Reshaping a nanobody against a DUF2835 protein

The target was a DUF2835 domain-containing protein from a Halieaceae bacterium, or possibly one domain of it: MAHSIFSISLTTRQILPFYEGSKHRIVVKTERGTTISLPWSVLQPYVTDSGLTGSFVITYDAAGKWKEMRKL

The starting binder was a nanobody (VHH) of 122 residues: EVQLQASGGGLVQAGGSLRLSCAASGSTIRILKTAWYRQSPGKERELVAKSSGGRTDYADSVKGRFTISNDAAKNTVDLQMNSLKPEDTAVYYCNARLFVEDPERDYLRSVWGQGTQVTVSS

Co-folded model of the target and the binder:
């Protein structure tokens, strides 16, 4: 089963556009150097009072469709 | 340190209108997400309206009668309640996700306001 790993660090100010409605997606870079566009909604549950910092795993099904994301 | 203050409740006859206001107090802040809830005696608190990222959602029982809006200049979130019914009688609470500017580090905060009583007489 294929997967992608990425790390992200956003300050509280960098998150504001998603709350204000001017951004809905975020582009992240995987550890292999590729880029993935994600809907903000999948990261929003992990936002804390100090912003968003973490490493995440995305897994894909056999057809290559995005299946799930989990925080490491 | 950062607080929400809800106001605007009161007694009104059925068919009337009220405007509730929820003001964030503190240093420099921005309201990011807001919601209004209400609670009648003996019932659980229920969502009435929410606003985030330019989207609004309403409970079915209030759609077309209630409108949530933000005033960034006043740092308030308002709930305009029209065509009020006795069933709308409840304590109304606001909730907000705030962005707080601080000289050392900006932060996010979720806060509840104290309730404001709305009573609709027939």
């Amino acid at each position: 089963m294929a997967h992608s790993i990425f790390s992200i660090s956003l300050t509280t100010r960098q998150i504001l556009p998603f709350y204000e409605g001017s951004k809905h997606r975020i582009v992240v870079k995987t550890e292999r150097g590729t880029t993935i566009s994600l809907p903000w909604s999948v990261l929003q549950p992990y936002v804390t009072d100090s912003g968003l910092t973490g490493s995440f795993v995305i897994t894909y099904d056999a057809a290559g469709k995005w299946k799930e994301m989990r925080k490491l | 340190e950062v607080q929400l203050q809800a106001s605007g409740g009161g007694l009104v006859q059925a068919g009337g209108s009220l405007r509730l206001s929820c003001a964030a107090s503190g240093s420099t802040i921005r309201i990011l997400k807001t919601a209004w809830y209400r609670q009648s005696p003996g019932k659980e608190r229920e969502l009435v309206a929410k606003s985030s990222g330019g989207r609004t959602d309403y409970a079915d029982s209030v759609k077309g009668r209630f409108t949530i809006s933000n005033d960034a200049a006043k740092n308030t979130v308002d709930l305009q309640m029209n065509s009020l019914k006795p069933e709308d009688t409840a304590v109304y609470y606001c909730n907000a996700r705030l962005f707080v500017e601080d000289p050392e580090r900006d932060y996010l905060r979720s806060v509840w306001g104290q309730g404001t009583q709305v009573t609709v007489s027939s």

The site on the target combined the helical residues Thr12, Arg13, Ile15, Leu16, Tyr19 and Glu20 with the loop residues Gly21, His24, Val47, Thr48 and Asp49. Residues are numbered sequentially along each chain rather than by an antibody scheme, and CDR1, CDR2 and CDR3 are the nanobody's binding loops. Every structure and every effect on binding described here was computed, not measured.

1. In the computational screen, p.Leu108Phe in the binder's CDR3 was predicted to strengthen binding greatly. The starting nanobody could not be placed reliably on the target, so there were no leucine contacts to compare. In the new design, Phe108 nestled against the target's Thr12, Ile15, Tyr19, Val47 and Asp49, and its backbone formed a hydrogen bond with that of Asp49. A broad, flat ring probably suited this partly hydrophobic patch because it could reach helix and loop at once. This became the best design so far.

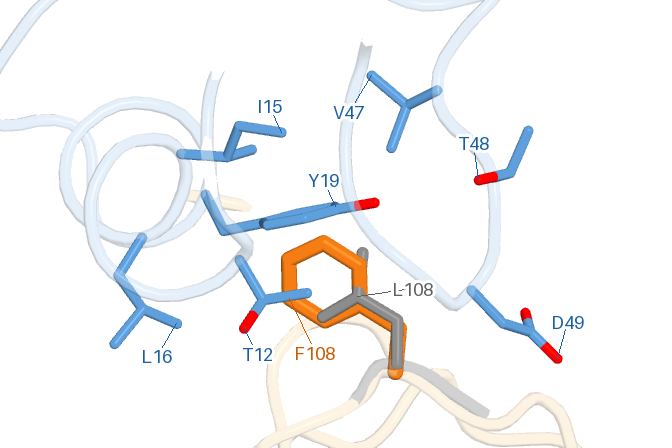
The p.Leu108Phe substitution, with the old side chain in gray, the new one in orange, and target residues including Thr12, Ile15, Tyr19, Val47 and Asp49 in blue. In every panel, a dashed line is a polar contact in that particular model; a bond that most other predictions lack is treated as absent in the text.

2. Relative to the best design so far, the combination of p.Arg30Lys, p.Leu32Ser, p.Glu101Arg and p.Phe108Leu sharply weakened the predicted association. No dependable binding mode remained. In the binder's CDR1, Arg30 had formed a salt bridge with target Glu20 while lying near the like-charged Arg13, and Leu32 had rested on target Leu16 and Tyr19. In CDR3, Glu101 had paired with target Arg13. Reversing that charge, making position 32 polar and giving up the Phe108 ring could all have hurt, but their effects could not be separated. The set was dropped.

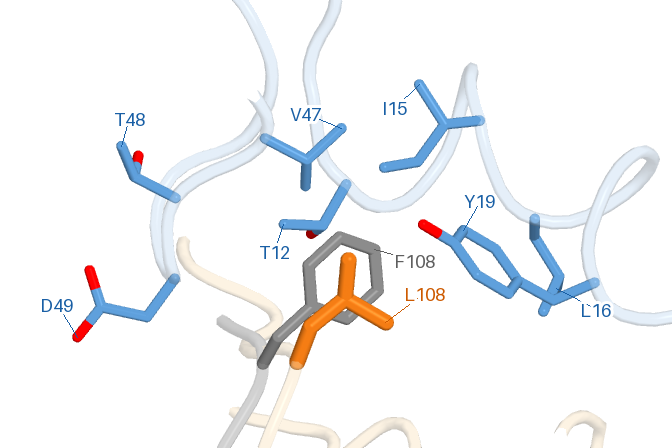
The p.Phe108Leu substitution beside target residues including Thr12, Ile15, Tyr19, Val47 and Asp49.

3. The variant carrying p.Leu32Val and p.Phe99Ile seemed, in the model, to bind far less strongly than the best design so far. Binder Leu32 had lain against target Leu16 and Tyr19, and Phe99 in CDR3 against target Thr12, Arg13 and Leu16. After the change, the nanobody's position was uncertain. Both replacements were still hydrophobic, but smaller and branched close to the backbone, which suggested that reach or shape mattered at one or both positions. Neither was kept.

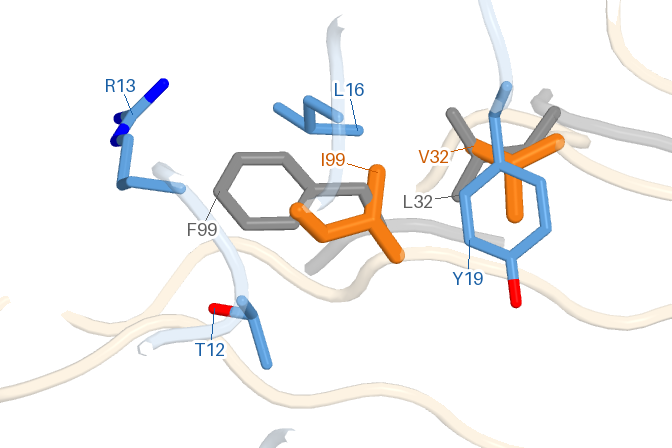
The p.Phe99Ile and p.Leu32Val substitutions with target Thr12, Arg13, Leu16 and Tyr19.

4. According to the prediction, p.Arg109Glu likely disfavored complex formation. This CDR3 residue only grazed target Asp49, whether it was arginine or glutamate. Charges act over a distance, however, so putting a negative side chain near the aspartate may have turned an attraction into a repulsion with little visible change in contact. The binder kept Arg109.

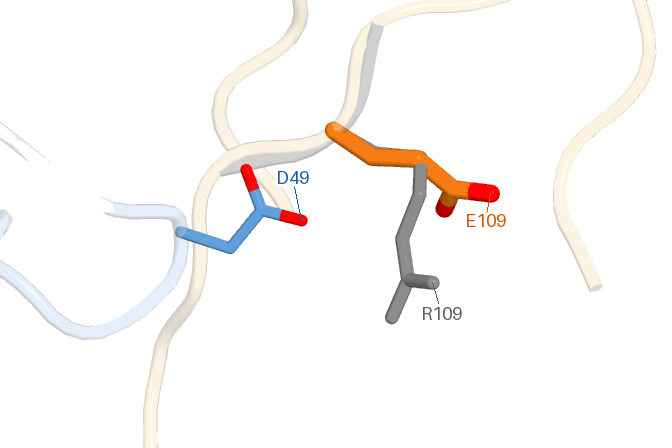
The p.Arg109Glu substitution next to target Asp49.

5. With p.Ser52Leu, p.Phe99His, p.Glu101Tyr and p.Phe108Met, the modelled association seemed to deteriorate badly. The variant found no convincing position on the target. Binder Ser52, in CDR2, had only brushed target Tyr19, but the CDR3 residues had more to lose: Phe99 and Phe108 had supplied packing, and Glu101 the salt bridge to target Arg13. A more polar histidine, a flexible methionine and an uncharged tyrosine may have been poor stand-ins, although no one substitution could be blamed. All were discarded.

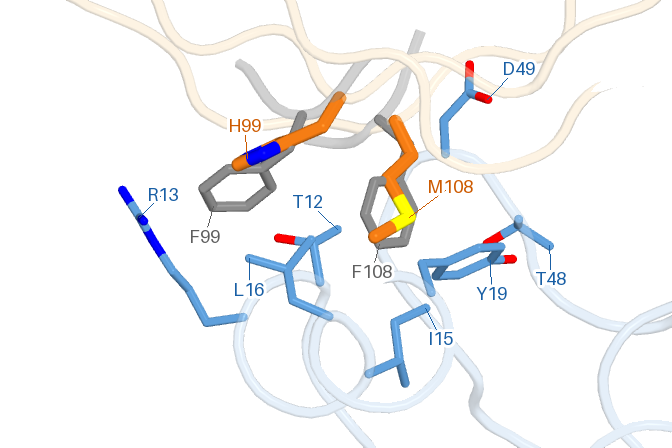
The p.Phe108Met and p.Phe99His substitutions among target residues including Thr12, Arg13, Leu16, Tyr19 and Asp49.

6. Together, p.Ser52Glu and p.Asp102Ser were predicted to strengthen binding. Where the binder's Ser52 had skimmed target Tyr19, the longer glutamate made light contact with Phe18, Tyr19 and Gln44. Binder position 102, in CDR3, had no lasting contact with the target in either form. These small differences did not explain the gain or show which substitution produced it. Both were carried forward in the new best design so far.

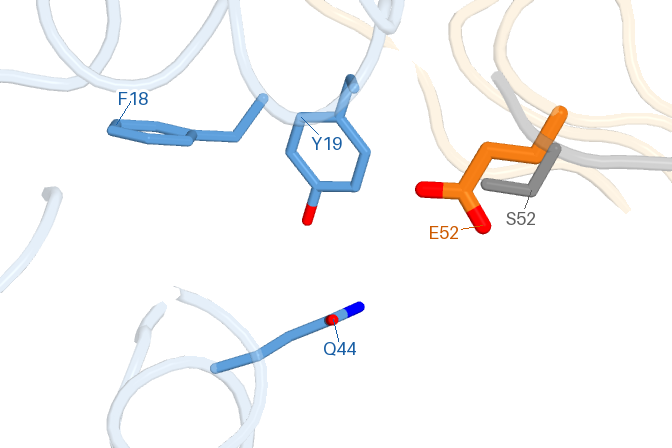
The p.Ser52Glu substitution with target Phe18, Tyr19 and Gln44.

7. Compared with the best design so far, p.Lys33Ile, p.Thr34Ser, p.Asp106Asn and p.Ser110Thr jointly strengthened the computed association. In CDR1, Lys33 had made glancing contact with target Tyr19 and Gln44, whereas Ile33 packed against Tyr19, as suits a hydrophobic side chain beside an aromatic ring. In CDR3, Asp106 had made a backbone hydrogen bond to target Thr12 and a salt bridge with Arg13, while Asn106 touched both only lightly. Binder positions 34 and 110 had no consistent target contact before or after. The new packing may have helped, but it was not tested alone. All four substitutions joined the best design so far.

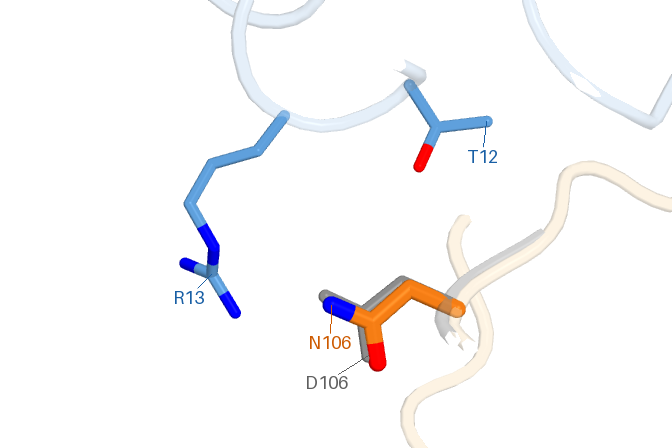
The p.Asp106Asn substitution with target Thr12 and Arg13.

8. The p.Asn106Asp variant appeared in the prediction to bind about as strongly as the best design so far. Restoring the binder's aspartate replaced faint contacts with target Thr12 and Arg13 by a salt bridge to Arg13. That bridge apparently added little, perhaps because binder Glu101 already paired with the same arginine, or because the cost of shedding water offset the attraction. Asn106 stayed.

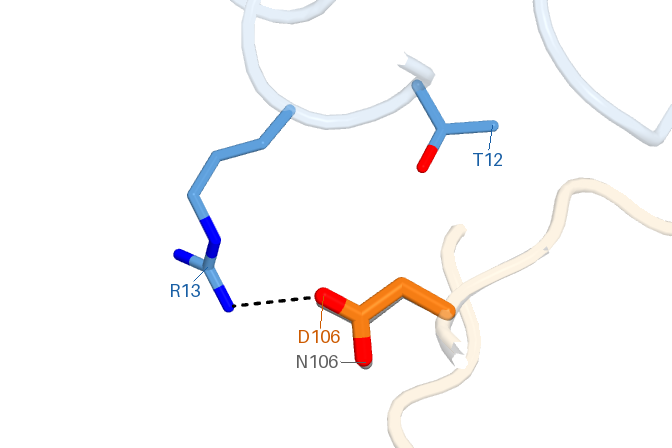
The p.Asn106Asp substitution beside target Thr12 and Arg13.

9. The pairing of p.Arg97Met with p.Asn106Gly was computed to disfavor complex formation strongly. In CDR3, Arg97 had both packed against and hydrogen-bonded to target Tyr19, while also bonding to the backbone of Thr48 and forming a salt bridge with Asp49. Methionine preserved only the packing, and binder Arg109 lost the salt bridge it had by then formed with target Asp49. Binder Gly106 and Ser102 gained backbone hydrogen bonds to target Thr12 and Arg13, respectively, and binder Arg30 no longer sat close to Arg13. These apparent benefits did not seem to offset the polar contacts lost around Asp49, and the pair was set aside.

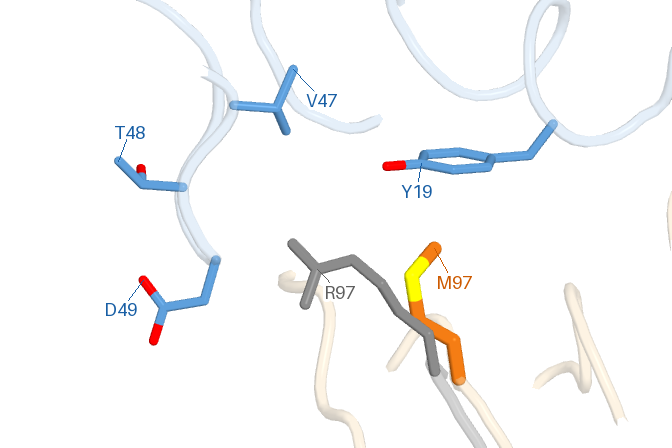
The p.Arg97Met substitution with target Tyr19, Val47, Thr48 and Asp49.

10. With p.Phe108Leu alone, the predicted association deteriorated steeply. Leucine kept the backbone hydrogen bond with target Asp49 and still lay against Thr12 and Asp49, but it no longer packed against Ile15, Tyr19 or Val47. Binder Arg97 also lost its packing against target Tyr19. As the backbone bond survived, the value of Phe108 probably lay in its ring, which covered the hydrophobic patch and may have helped position Arg97. Phenylalanine was retained.

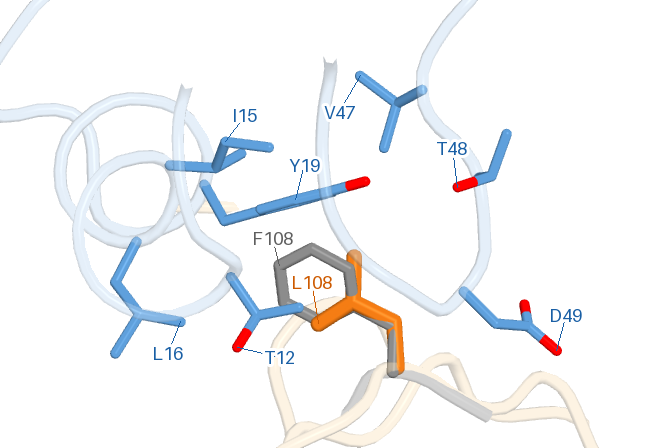
The p.Phe108Leu substitution among target residues including Ile15, Tyr19, Val47 and Asp49.

11. In the screen, p.Gly53Arg was predicted to weaken binding. Gly53, in CDR2, had made a main-chain hydrogen bond with the backbone of target Tyr19. Arginine gave this up, instead hydrogen-bonding to target His24 and the backbone of Phe18 and leaning on Gly21. Glycine allows close approaches and backbone angles that are difficult for other residues, so the original fit may have been worth more than the new side-chain contacts. Gly53 remained.

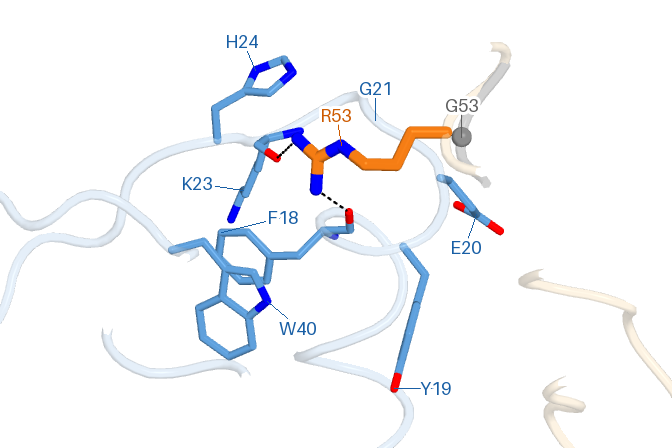
The p.Gly53Arg substitution near target residues including Phe18, Tyr19, Gly21 and His24.

12. Against the best design so far, p.Arg55Ala, p.Asn106His, p.Tyr107Phe and p.Arg109Phe together greatly weakened the modelled association. The complex no longer had a trustworthy arrangement. Most of these binder residues had been peripheral, with Arg55 in CDR2 just reaching target His24, Asn106 grazing target Thr12 and Arg13, and Tyr107 grazing target Thr12 and Asp49. Binder Arg109, though, had formed a salt bridge with Asp49. Its loss was a plausible contributor, in line with design 4, but the other substitutions could not be ruled out. None was adopted.

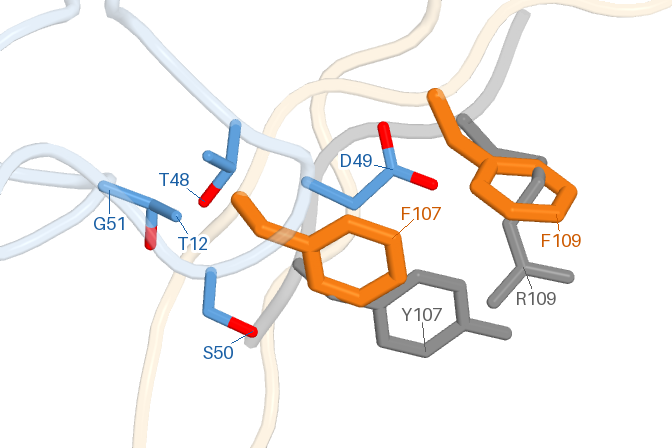
The p.Arg109Phe and p.Tyr107Phe substitutions, laid onto the earlier design's pose, with target Thr12, Thr48, Asp49, Ser50 and Gly51.

13. The p.Glu52Lys variant was expected to bind about as strongly as the best design so far. Binder Glu52 now made only slight contact with target Tyr19, and lysine packed against that residue. Since a full charge reversal made so little difference, the gain in design 6 was unlikely to have depended on a negative charge here. Glu52 was left in place.

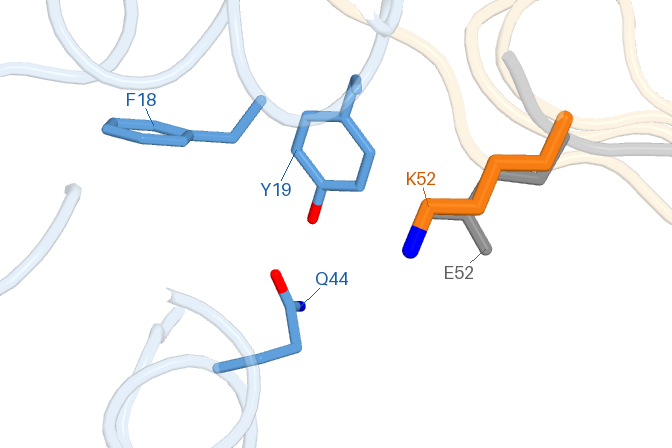
The p.Glu52Lys substitution with target Phe18, Tyr19 and Gln44.

14. By the model's estimate, p.Arg97Glu with p.Phe99Ile heavily disfavored complex formation. The nanobody could not be positioned with any certainty. Glutamate put a negative charge where binder Arg97 had engaged target Tyr19, Thr48 and the negative Asp49, while isoleucine removed the ring that had covered target Thr12, Arg13 and Leu16. Repulsion and poorer packing were both reasonable explanations, in unknown proportions. The best design so far was unchanged.

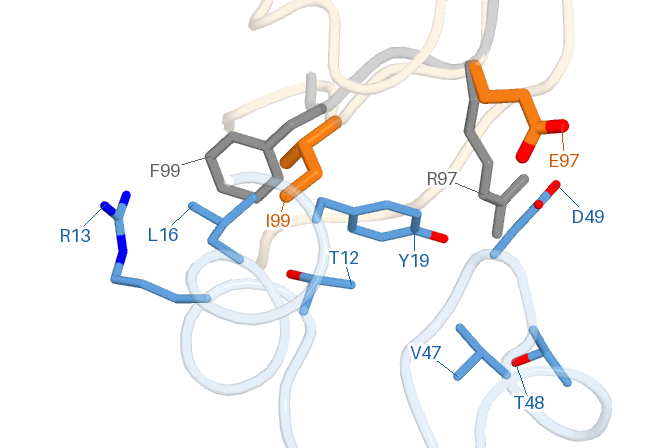
The p.Arg97Glu and p.Phe99Ile substitutions, laid onto the earlier design's pose, with target residues including Arg13, Leu16, Tyr19 and Asp49.

15. With p.Leu32Ile, the computed association seemed to deteriorate. Binder Leu32 had packed against both Leu16 and Tyr19 of the target, but isoleucine held on to Tyr19 alone. The two side chains contain the same atoms and differ in where they branch, so this pointed to shape: leucine, branching farther from the backbone, apparently reached Leu16 more easily. Leu32 was kept.

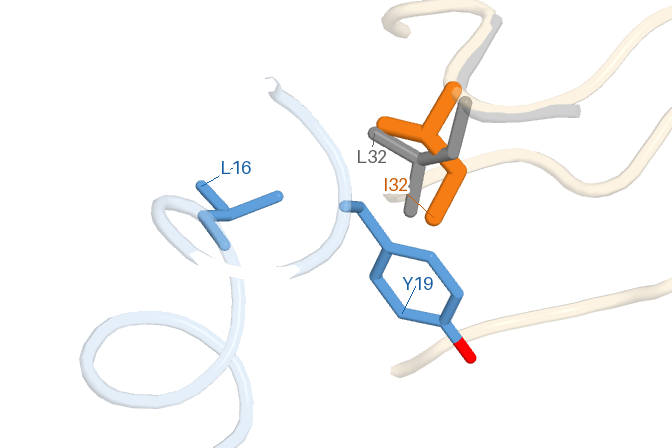
The p.Leu32Ile substitution with target Leu16 and Tyr19.

16. On its own, p.Arg97Met was predicted to weaken binding. Methionine again rested on target Tyr19 without arginine's hydrogen bonds to Tyr19 and Thr48 or its salt bridge to Asp49. Binder Arg109 also lost its bridge to that aspartate, although binder Arg105 formed one. The decline was smaller than in design 9, suggesting that p.Asn106Gly had added to the cost there, possibly by loosening the loop. The substitution was not taken forward.

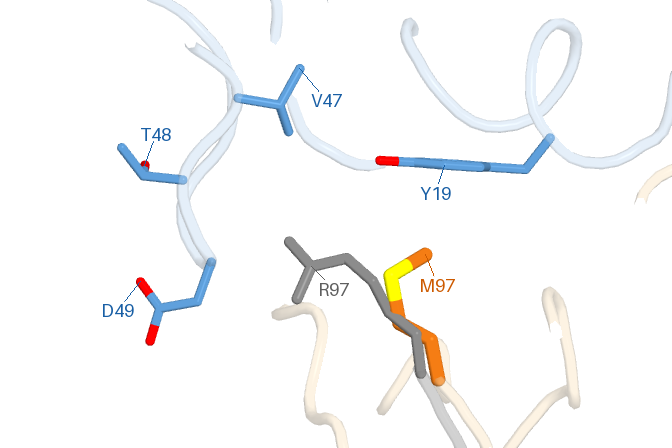
The p.Arg97Met substitution beside target Tyr19, Val47, Thr48 and Asp49.

17. Relative to the best design so far, p.Leu32Ile, p.Phe99Leu, p.Glu101Gly and p.Phe108Leu weakened the predicted association by a wide margin. No well-defined complex emerged. The binder had given up the rings of Phe99 and Phe108, the charge that paired with target Arg13, and the leucine that spanned target Leu16 and Tyr19. The substitutions at 32 and 108 had each been unfavorable alone, so the result said little about those at 99 and 101. The set was abandoned.

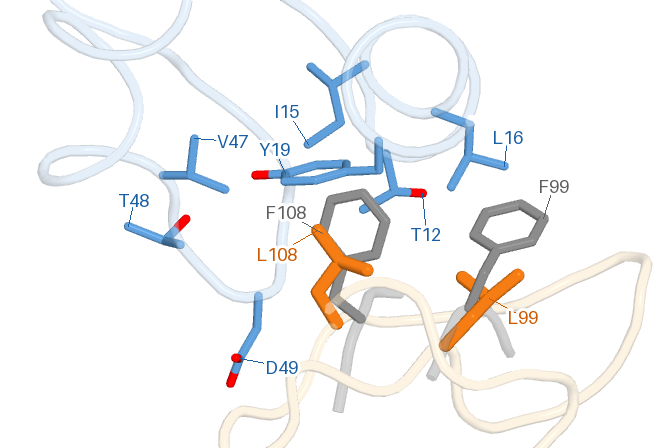
The p.Phe108Leu and p.Phe99Leu substitutions with target residues including Thr12, Ile15, Leu16, Tyr19 and Val47.

18. In the model, p.Arg97Leu likely disfavored complex formation. Like methionine, leucine maintained the packing against target Tyr19 but none of arginine's polar contacts, and binder Arg105 again replaced Arg109 as a partner for target Asp49. With two hydrophobic replacements behaving alike, the advantage of Arg97 seemed to come from its charged, hydrogen-bonding tip. The arginine stayed.

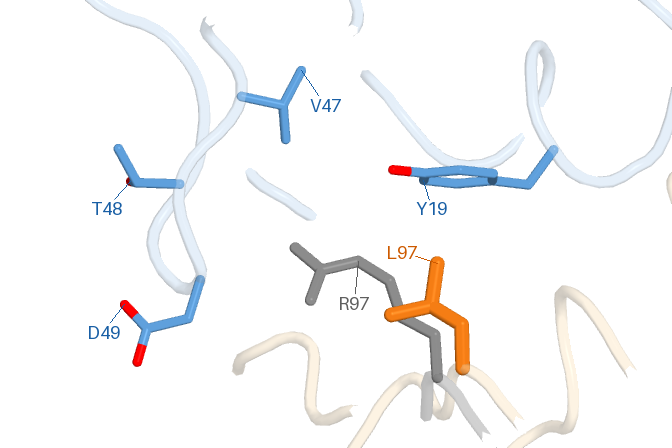
The p.Arg97Leu substitution with target Tyr19, Val47, Thr48 and Asp49.

19. With p.Gly53Arg and p.Tyr107Lys, the modelled association appeared to deteriorate severely. Binder Arg53 once more traded the backbone hydrogen bond with target Tyr19 for one to the backbone of Phe18 and packing against Gly21, this time without a bond to His24. Binder Lys107 skimmed target Thr12 and Asp49, as the tyrosine had, and also Ser50. The drop exceeded that in design 11, hinting at an added cost from p.Tyr107Lys that its light contacts did not explain. Neither substitution was kept.

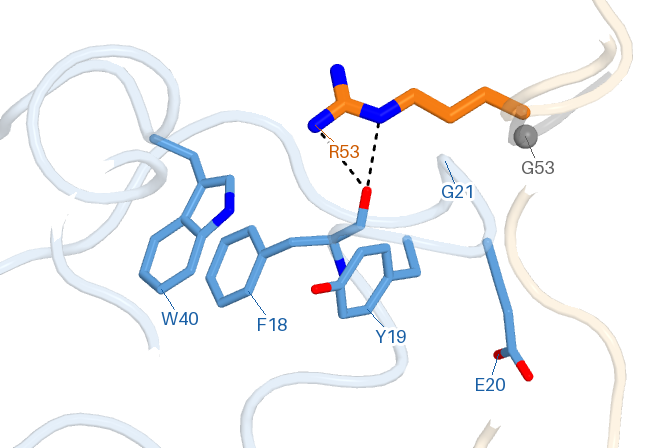
The p.Gly53Arg substitution with target Phe18, Tyr19, Glu20, Gly21 and Trp40.

The best design overall was design 7, which carried p.Lys33Ile, p.Thr34Ser, p.Ser52Glu, p.Asp102Ser, p.Asp106Asn, p.Leu108Phe and p.Ser110Thr. It was predicted to bind far better than the starting nanobody, though confidence in its modelled interface was only moderate.

Its sequence was: EVQLQASGGGLVQAGGSLRLSCAASGSTIRILISAWYRQSPGKERELVAKSEGGRTDYADSVKGRFTISNDAAKNTVDLQMNSLKPEDTAVYYCNARLFVESPERNYFRTVWGQGTQVTVSS

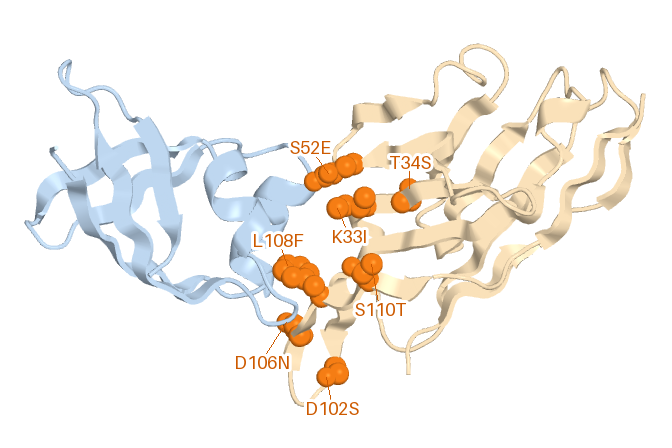
The whole final complex, with the target in pale blue, the binder in pale orange and the side chains that differ from the start as orange spheres.

The predictions favored a binder that surrounded the target's Tyr19 and covered the hydrophobic surface beside it. The clearest preference was for phenylalanine at binder position 108, whose ring reached target Ile15, Tyr19 and Val47 where leucine fell short. Single substitutions also supported leucine at 32, spanning target Leu16 and Tyr19, and glycine at 53, bonded to the Tyr19 backbone. Binder Ile33 and Phe99 added hydrophobic packing, although those positions were only ever changed alongside others.

Around that core, the predictions favored arginine at binder position 97, linking target Tyr19, Thr48 and Asp49, and arginine over glutamate at 109, also beside Asp49. Salt bridges from binder Glu101 to target Arg13 and from binder Arg30 to target Glu20 completed the interface, but their separate worth was not established. There was room for either glutamate or lysine at binder position 52, and either asparagine or aspartate at 106. The predictions argued against putting a negative charge near target Asp49, replacing binder Arg97 with a purely hydrophobic residue, placing a bulky arginine at 53, or treating one hydrophobic side chain as interchangeable with another at 32 and 108.